Q: What is the target, and where does the binder sit?

A: It is dihydroneopterin aldolase, a folate biosynthesis enzyme, from a Pelagibacteraceae bacterium. The binder, a 126-residue nanobody, sits where a helix runs alongside a strand and a loop. Nothing here comes from an assay: the structures and all effects on binding are computed.

Q: These are the starting sequences, each numbered sequentially rather than by an antibody scheme.

Target: MKFFIEIEELKVDTIIGVFEEERLKPQTILISIKCQLDIDHNQDLDNIENVTSYSDIKNEIIKFVSASQYKTLEKLITDLKKQLDDKFPIQIEKLEINKIEIAKKYNAKKVSVSI

Binder: EVQLVESGGGLVQAGDSLRLSCTASGRTDDIVAMAWFRQAPGKEREFVSVINVYSGFADYADSVRGRFSISADSAKNTVYLQMNSLKPEDTAVYYCAVGYQFLLDRAGYREEYDHWGQGTQVTVSS

The predicted pose of the binder on its target:
Amino acid sequence: MKFFIEIEELKVDTIIGVFEEERLKPQTILISIKCQLDIDHNQDLDNIENVTSYSDIKNEIIKFVSASQYKTLEKLITDLKKQLDDKFPIQIEKLEINKIEIAKKYNAKKVSVSI
Amino acid sequence: EVQLVESGGGLVQAGDSLRLSCTASGRTDDIVAMAWFRQAPGKEREFVSVINVYSGFADYADSVRGRFSISADSAKNTVYLQMNSLKPEDTAVYYCAVGYQFLLDRAGYREEYDHWGQGTQVTVSS
Repeated sequence: MKFFIEIEELKVDTIIGVFEEERLKPQTILISIKCQLDIDHNQDLDNIENVTSYSDIKNEIIKFVSASQYKTLEKLITDLKKQLDDKFPIQIEKLEINKIEIAKKYNAKKVSVSI
Repeated sequence: EVQLVESGGGLVQAGDSLRLSCTASGRTDDIVAMAWFRQAPGKEREFVSVINVYSGFADYADSVRGRFSISADSAKNTVYLQMNSLKPEDTAVYYCAVGYQFLLDRAGYREEYDHWGQGTQVTVSS
């Protein structure tokens, strides 16, 4: 049985970017993920010990990203995807990171990297 | 569940220093923010300081900036508040709080914190 989990625009503060001011102070980024779970139909779905929850995925994203100090979104998203793939039995269909402050600086609606 | 134990409060004179500590126990793996708030008699609980336990980034209320310093020892699940140059207006019950996210522009709101300690009294006499 296949389920989808989708988290849209999860706010996380992290050190990200190459500019000097970006190295000194966290900024808010938005993380969106859509992933698929394939759960054995013989499992009790009402038992949380048997099911990866959206809270588990959310908490891991926050933990990993909050501890990070990447210079580029491309490296951050690459390592985040690997971390989630290694930890959870999920198939990630989309992972996206929006960098809010640079979008404002460019007068753009959105600046993001996705995989 | 998470339990928080504050210690280090007491009676001191203006100009003195105190160091508060707060130790978290229980399900602590997902804690991202640890903070101090304070509440003087007849006033609302107000933000003092916060630290992101992963990055070590800290922020402070303007009223304590330059006098107070927050730090964390993640191996001990403990946050410290070093309070220097204490003033009578620093007299309050100091509360430790923890949250599962760190958002700098929201760190001053009580709603960002999921668990609270019982508080420790700090009294600064002139």

Does Y100->L with L104->R, both in the binder's CDR3, hurt binding?

A: Yes, binding is predicted to suffer. Y100 only grazes target I62, while L104 rests on target K25 and hydrogen-bonds to D13 through its backbone. The variant has no reliable pose. Arginine beside a lysine could be repelled, but the two swaps cannot be judged separately.

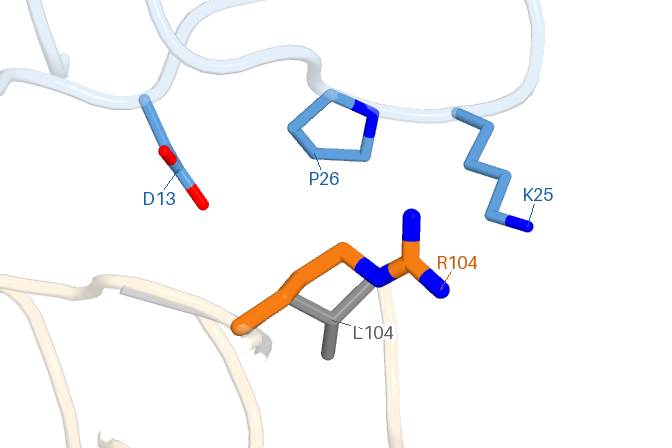
Binder swap L104->R near target D13, K25 and P26, with the old side chain gray, the new one orange and target residues blue. The close-ups each come from a single predicted structure, whose polar contacts are dashed; the text follows the consensus of the predictions, so the two can differ.

Q: Does N52->D with Y54->K, in CDR2, strengthen binding?

A: No, predicted binding gets far weaker. Binder N52 brushes target S66, and Y54 lies against K63 and A67. The variant cannot be placed with confidence. Trading a ring for a positive charge beside K63 looks unfavorable, though the new aspartate may share the blame.

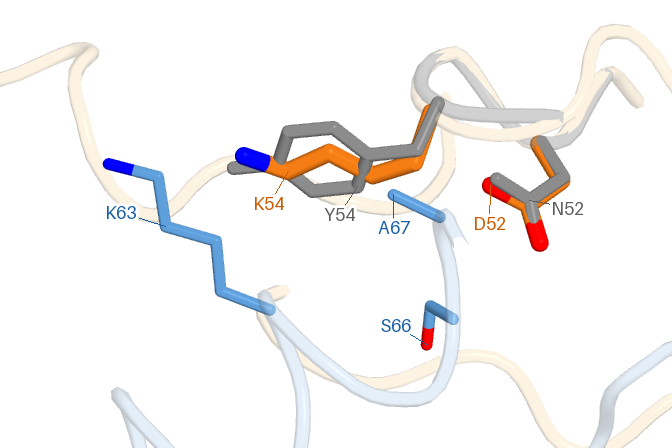
Y54->K and N52->D, laid onto the earlier design's pose, with target K63, S66 and A67.

Q: After L103->T, does the binder hold the target more or less tightly?

A: Less tightly, the model suggests. This CDR3 leucine covers K11 and V12 on the target's strand. Threonine is shorter and more polar, so it probably cannot supply that nonpolar cover, and the pose becomes uncertain.

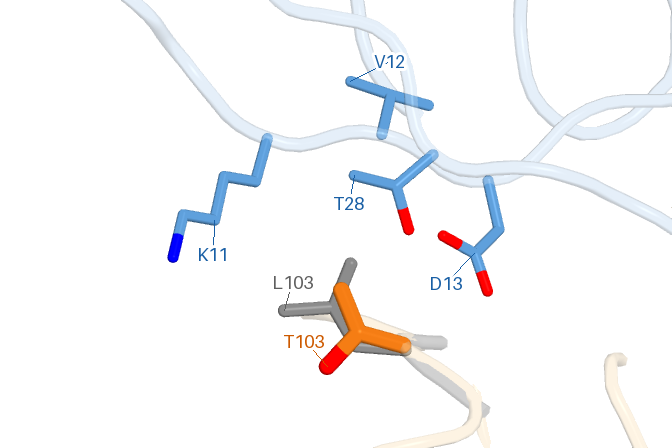
L103->T with target K11, V12, D13 and T28.

Q: Is D29->E, in CDR1, a gain or a loss?

A: Seemingly neither; the prediction is a wash. Either acid makes only glancing contact with target K63, so the extra carbon appears to add nothing. The starting sequence remains the best design so far.

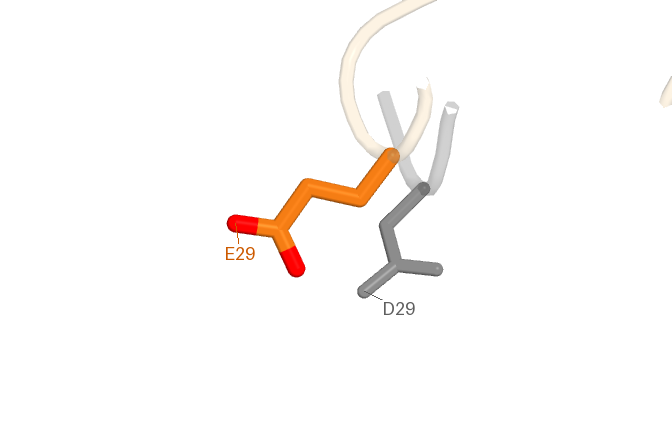
D29->E, with no target residue close enough to be drawn.

Q: Would F57->M be preferred over the best design so far?

A: No, the starting design is predicted to bind better. In CDR2, F57 leans on target K25 and P26. Methionine is also hydrophobic, yet gives no dependable pose. That suggests a flat, rigid ring suits the proline better than a flexible chain does.

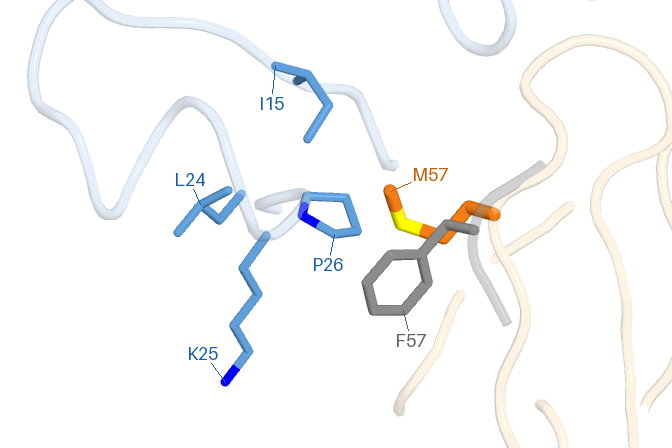
F57->M with target I15, L24, K25 and P26.

Q: Would F57->V with F102->R bind more weakly or more strongly?

A: Far more weakly, by prediction, and with no settled pose. Valine probably falls short of target K25 and P26. Binder F102, in CDR3, only skims target D13, and arginine's possible attraction to that acid does not rescue the pair. Neither swap's share is clear.

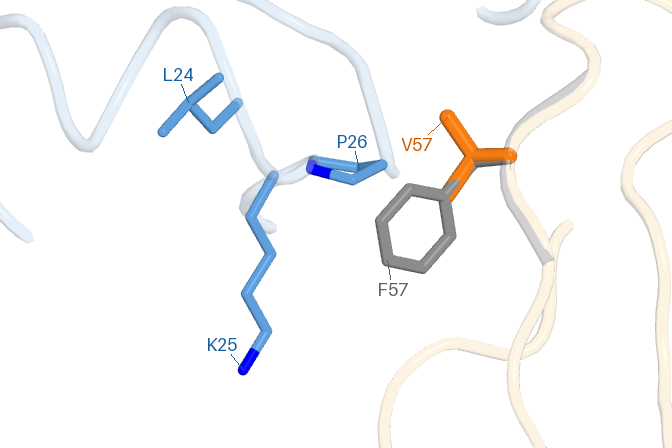
F57->V, laid onto the earlier design's pose, with target L24, K25 and P26.

Q: Does F57->R alone hurt binding?

A: Yes, predicted binding suffers badly. The ring against target K25 and P26 gives way to a flexible, positive side chain, and the placement is unreliable. Repulsion from K25 may contribute, but every replacement tried here removes the ring, which looks like the common problem.

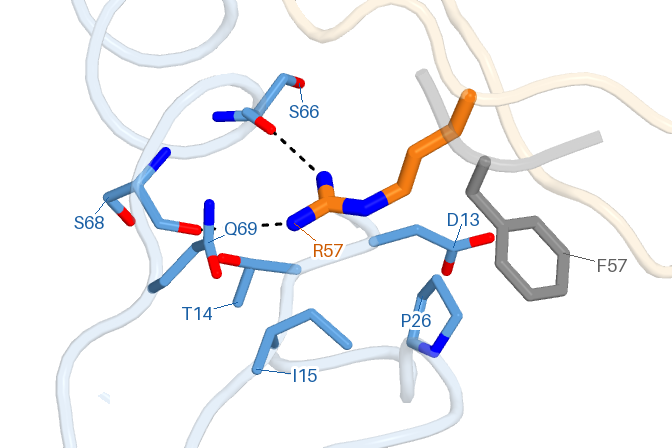
F57->R with target D13, T14, I15, P26, S66, S68 and Q69.

Q: Does Y54->W with L103->K strengthen binding?

A: No, it is expected to get much weaker, and no trustworthy pose emerges. Tryptophan puts a bigger ring where tyrosine meets target K63 and A67, while lysine brings a like charge toward target K11. The lysine is a plausible culprit, but tryptophan's own effect is unknown.

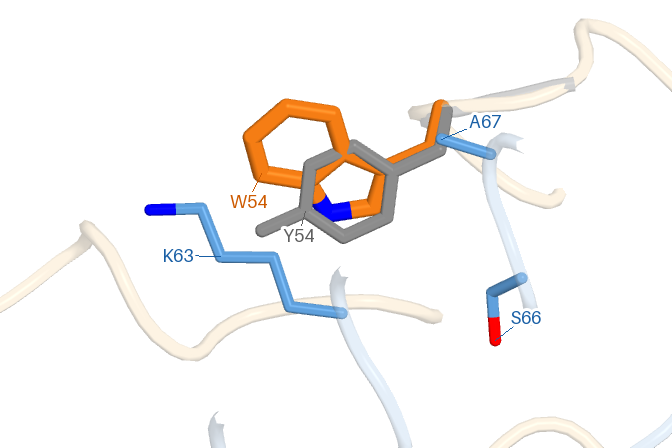
Y54->W, laid onto the earlier design's pose, with target K63, S66 and A67.

Q: After Y100->F, is the hold tighter or looser?

A: Apparently neither; modelled binding looks unchanged. Both rings just brush target I62, so the tyrosine's hydroxyl seems dispensable. The starting design stays in place.

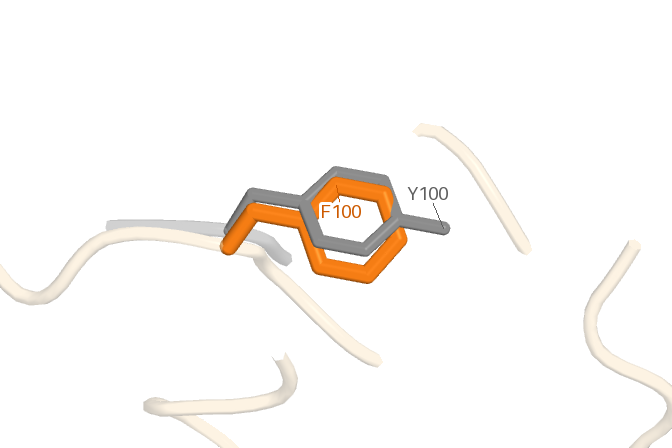
Y100->F, with no target residue near enough to be drawn.

Q: Is S55->Q, in CDR2, a gain or a loss?

A: A predicted gain. Serine hardly reaches target S66, whereas the longer glutamine hydrogen-bonds to the backbone of target S68. Other contacts appear too: binder D30 forms a salt bridge with K63, N52 bonds to the backbone of S66, and L103 meets D13. The added reach may settle the whole interface. This variant becomes the best design so far, and S55->Q is carried forward.

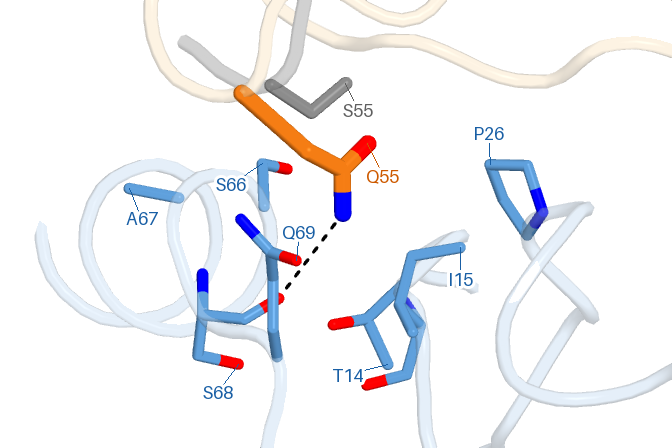
S55->Q with target T14, I15, P26, S66, A67, S68 and Q69.

Q: Would adding Y54->Q be preferred over that design?

A: No, the version with tyrosine is predicted to bind better. Glutamine still lies against target K63 and A67, but the salt bridge from binder D30 to K63 disappears. The ring may help hold that lysine where the aspartate can reach it.

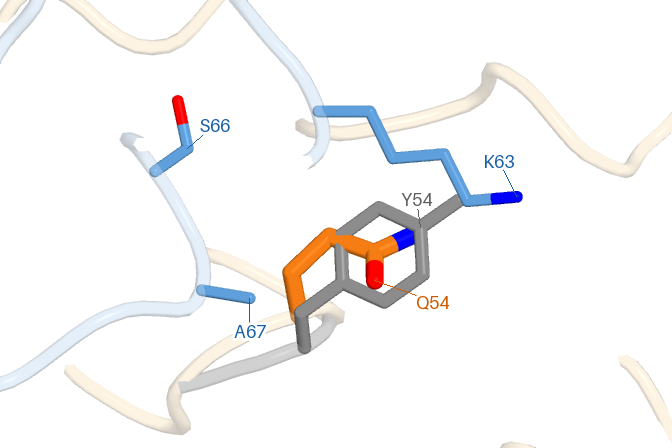
Y54->Q with target K63, S66 and A67.

Q: Would Q101->F with F102->W, in CDR3, bind more weakly or more strongly?

A: Much more strongly, according to the model. F102 only skims target D13 and P26, whereas W102 presses on D13 and S66 and makes a backbone-to-backbone hydrogen bond with D13. At binder position 101, phenylalanine touches target I62 less than glutamine does. Binder V32 gains contact with K63 and N52 a hydrogen bond to S66, while F57 leaves K25 and L103 leaves D13.

The large indole seems to bridge the target's strand and helix, but neither swap is tested alone, so the credit belongs to the pair. Both join S55->Q in the best design so far.

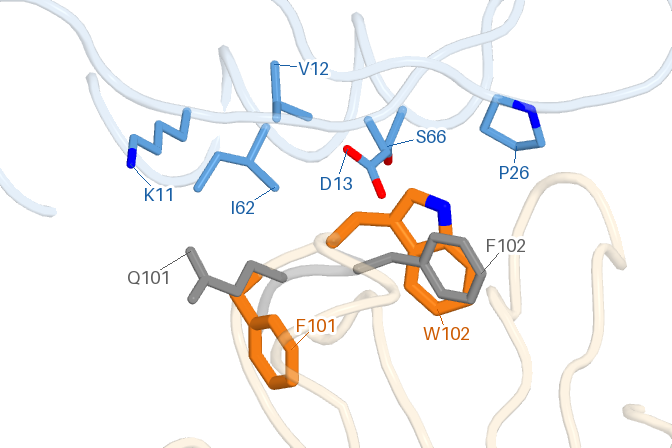
F102->W and Q101->F with target K11, V12, D13, P26, I62 and S66.

Q: Does F101->R with L104->Q hurt binding?

A: Yes, severely in the prediction. Binder F101 grazes target I62, and L104 now rests on P26 while keeping its backbone bond to D13. With both swaps the pose is in doubt. Glutamine has the same backbone groups, so losing nonpolar contact or adding the arginine's charge is the likelier cause.

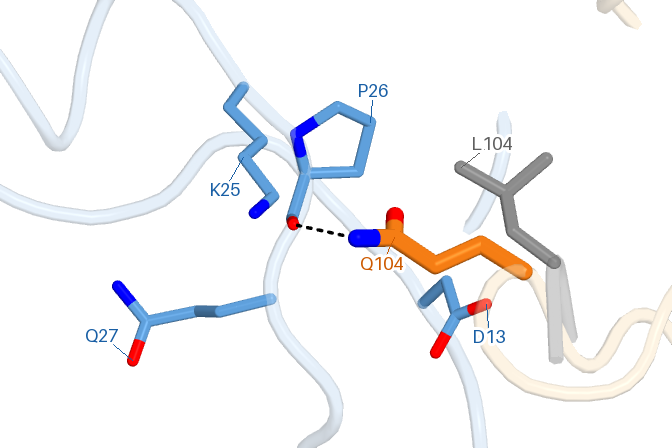
L104->Q with target D13, K25, P26 and Q27.

Q: Does V32->D, in CDR1, strengthen binding?

A: No, computed binding gets far weaker. The valine sits against target K63, so an acid might seem a natural partner, yet the variant finds no convincing pose. Valine probably meets the lysine's hydrocarbon stem, where a carboxylate would lose its water without a good replacement.

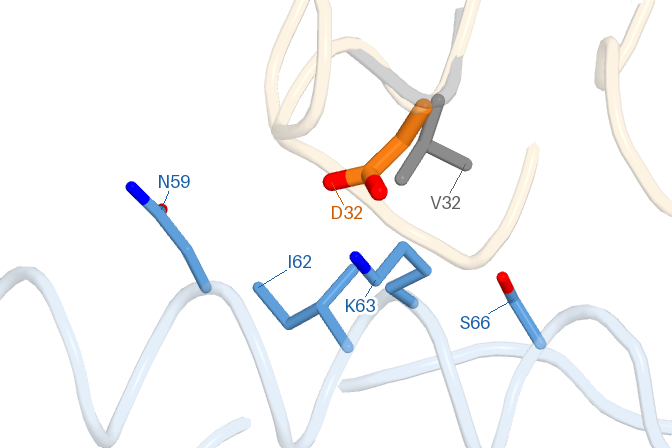
V32->D, laid onto the earlier design's pose, with target N59, I62, K63 and S66.

Q: After L103->R, is the hold tighter or looser?

A: Looser, the model indicates. Arginine still lies on target K11, but it loses leucine's contact with V12 and puts a positive charge near that lysine. Together with the threonine and lysine variants, this suggests the position needs nonpolar bulk.

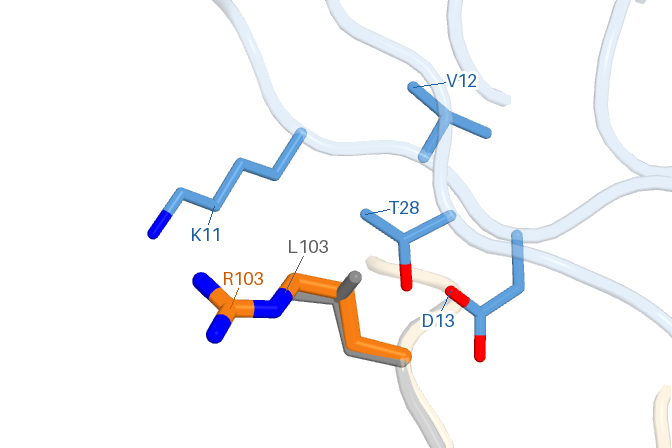
L103->R with target K11, V12, D13 and T28.

Q: Which design comes out best overall?

A: The one carrying S55->Q, Q101->F and F102->W. It has a confidently modelled interface and is predicted to bind far better than the start.

Final binder: EVQLVESGGGLVQAGDSLRLSCTASGRTDDIVAMAWFRQAPGKEREFVSVINVYQGFADYADSVRGRFSISADSAKNTVYLQMNSLKPEDTAVYYCAVGYFWLLDRAGYREEYDHWGQGTQVTVSS

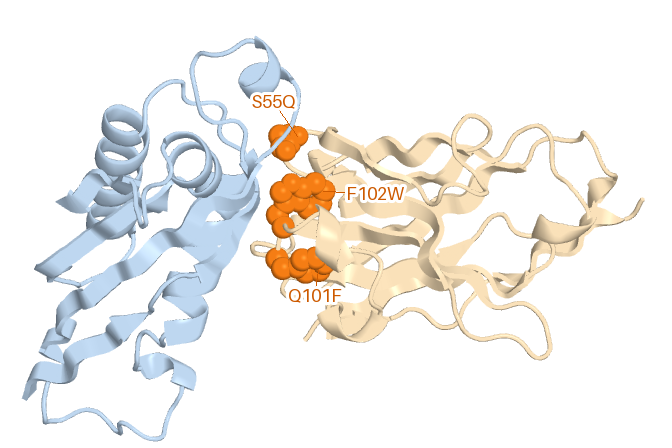
The whole final complex, target pale blue and binder pale orange, with side chains that differ from the start as orange spheres.

Q: What does this target want from a binder?

A: Along the target's strand and loop, the predictions favor hydrophobic side chains backed by main-chain hydrogen bonds. Binder L103 covers K11 and V12, the F57 ring and L104 rest on P26, and the backbones of W102 and L104 bond to D13. W102, favored together with F101, also reaches across to S66.

On the target's helix, they favor surrounding K63 with the binder's nonpolar V32, aromatic Y54 and acidic D30, although D30 also lies near the like-charged E60. Neutral amides suit target S66: binder N52 hydrogen-bonds to it, and Q55 now bonds to its backbone while resting on A67. Binder positions 29 and 100 tolerate the conservative swaps tried on the starting design.

The predictions disfavor losing the ring at binder position 54 or 57, a polar residue at 103, an acid at 32, and positive charges facing the target's lysines.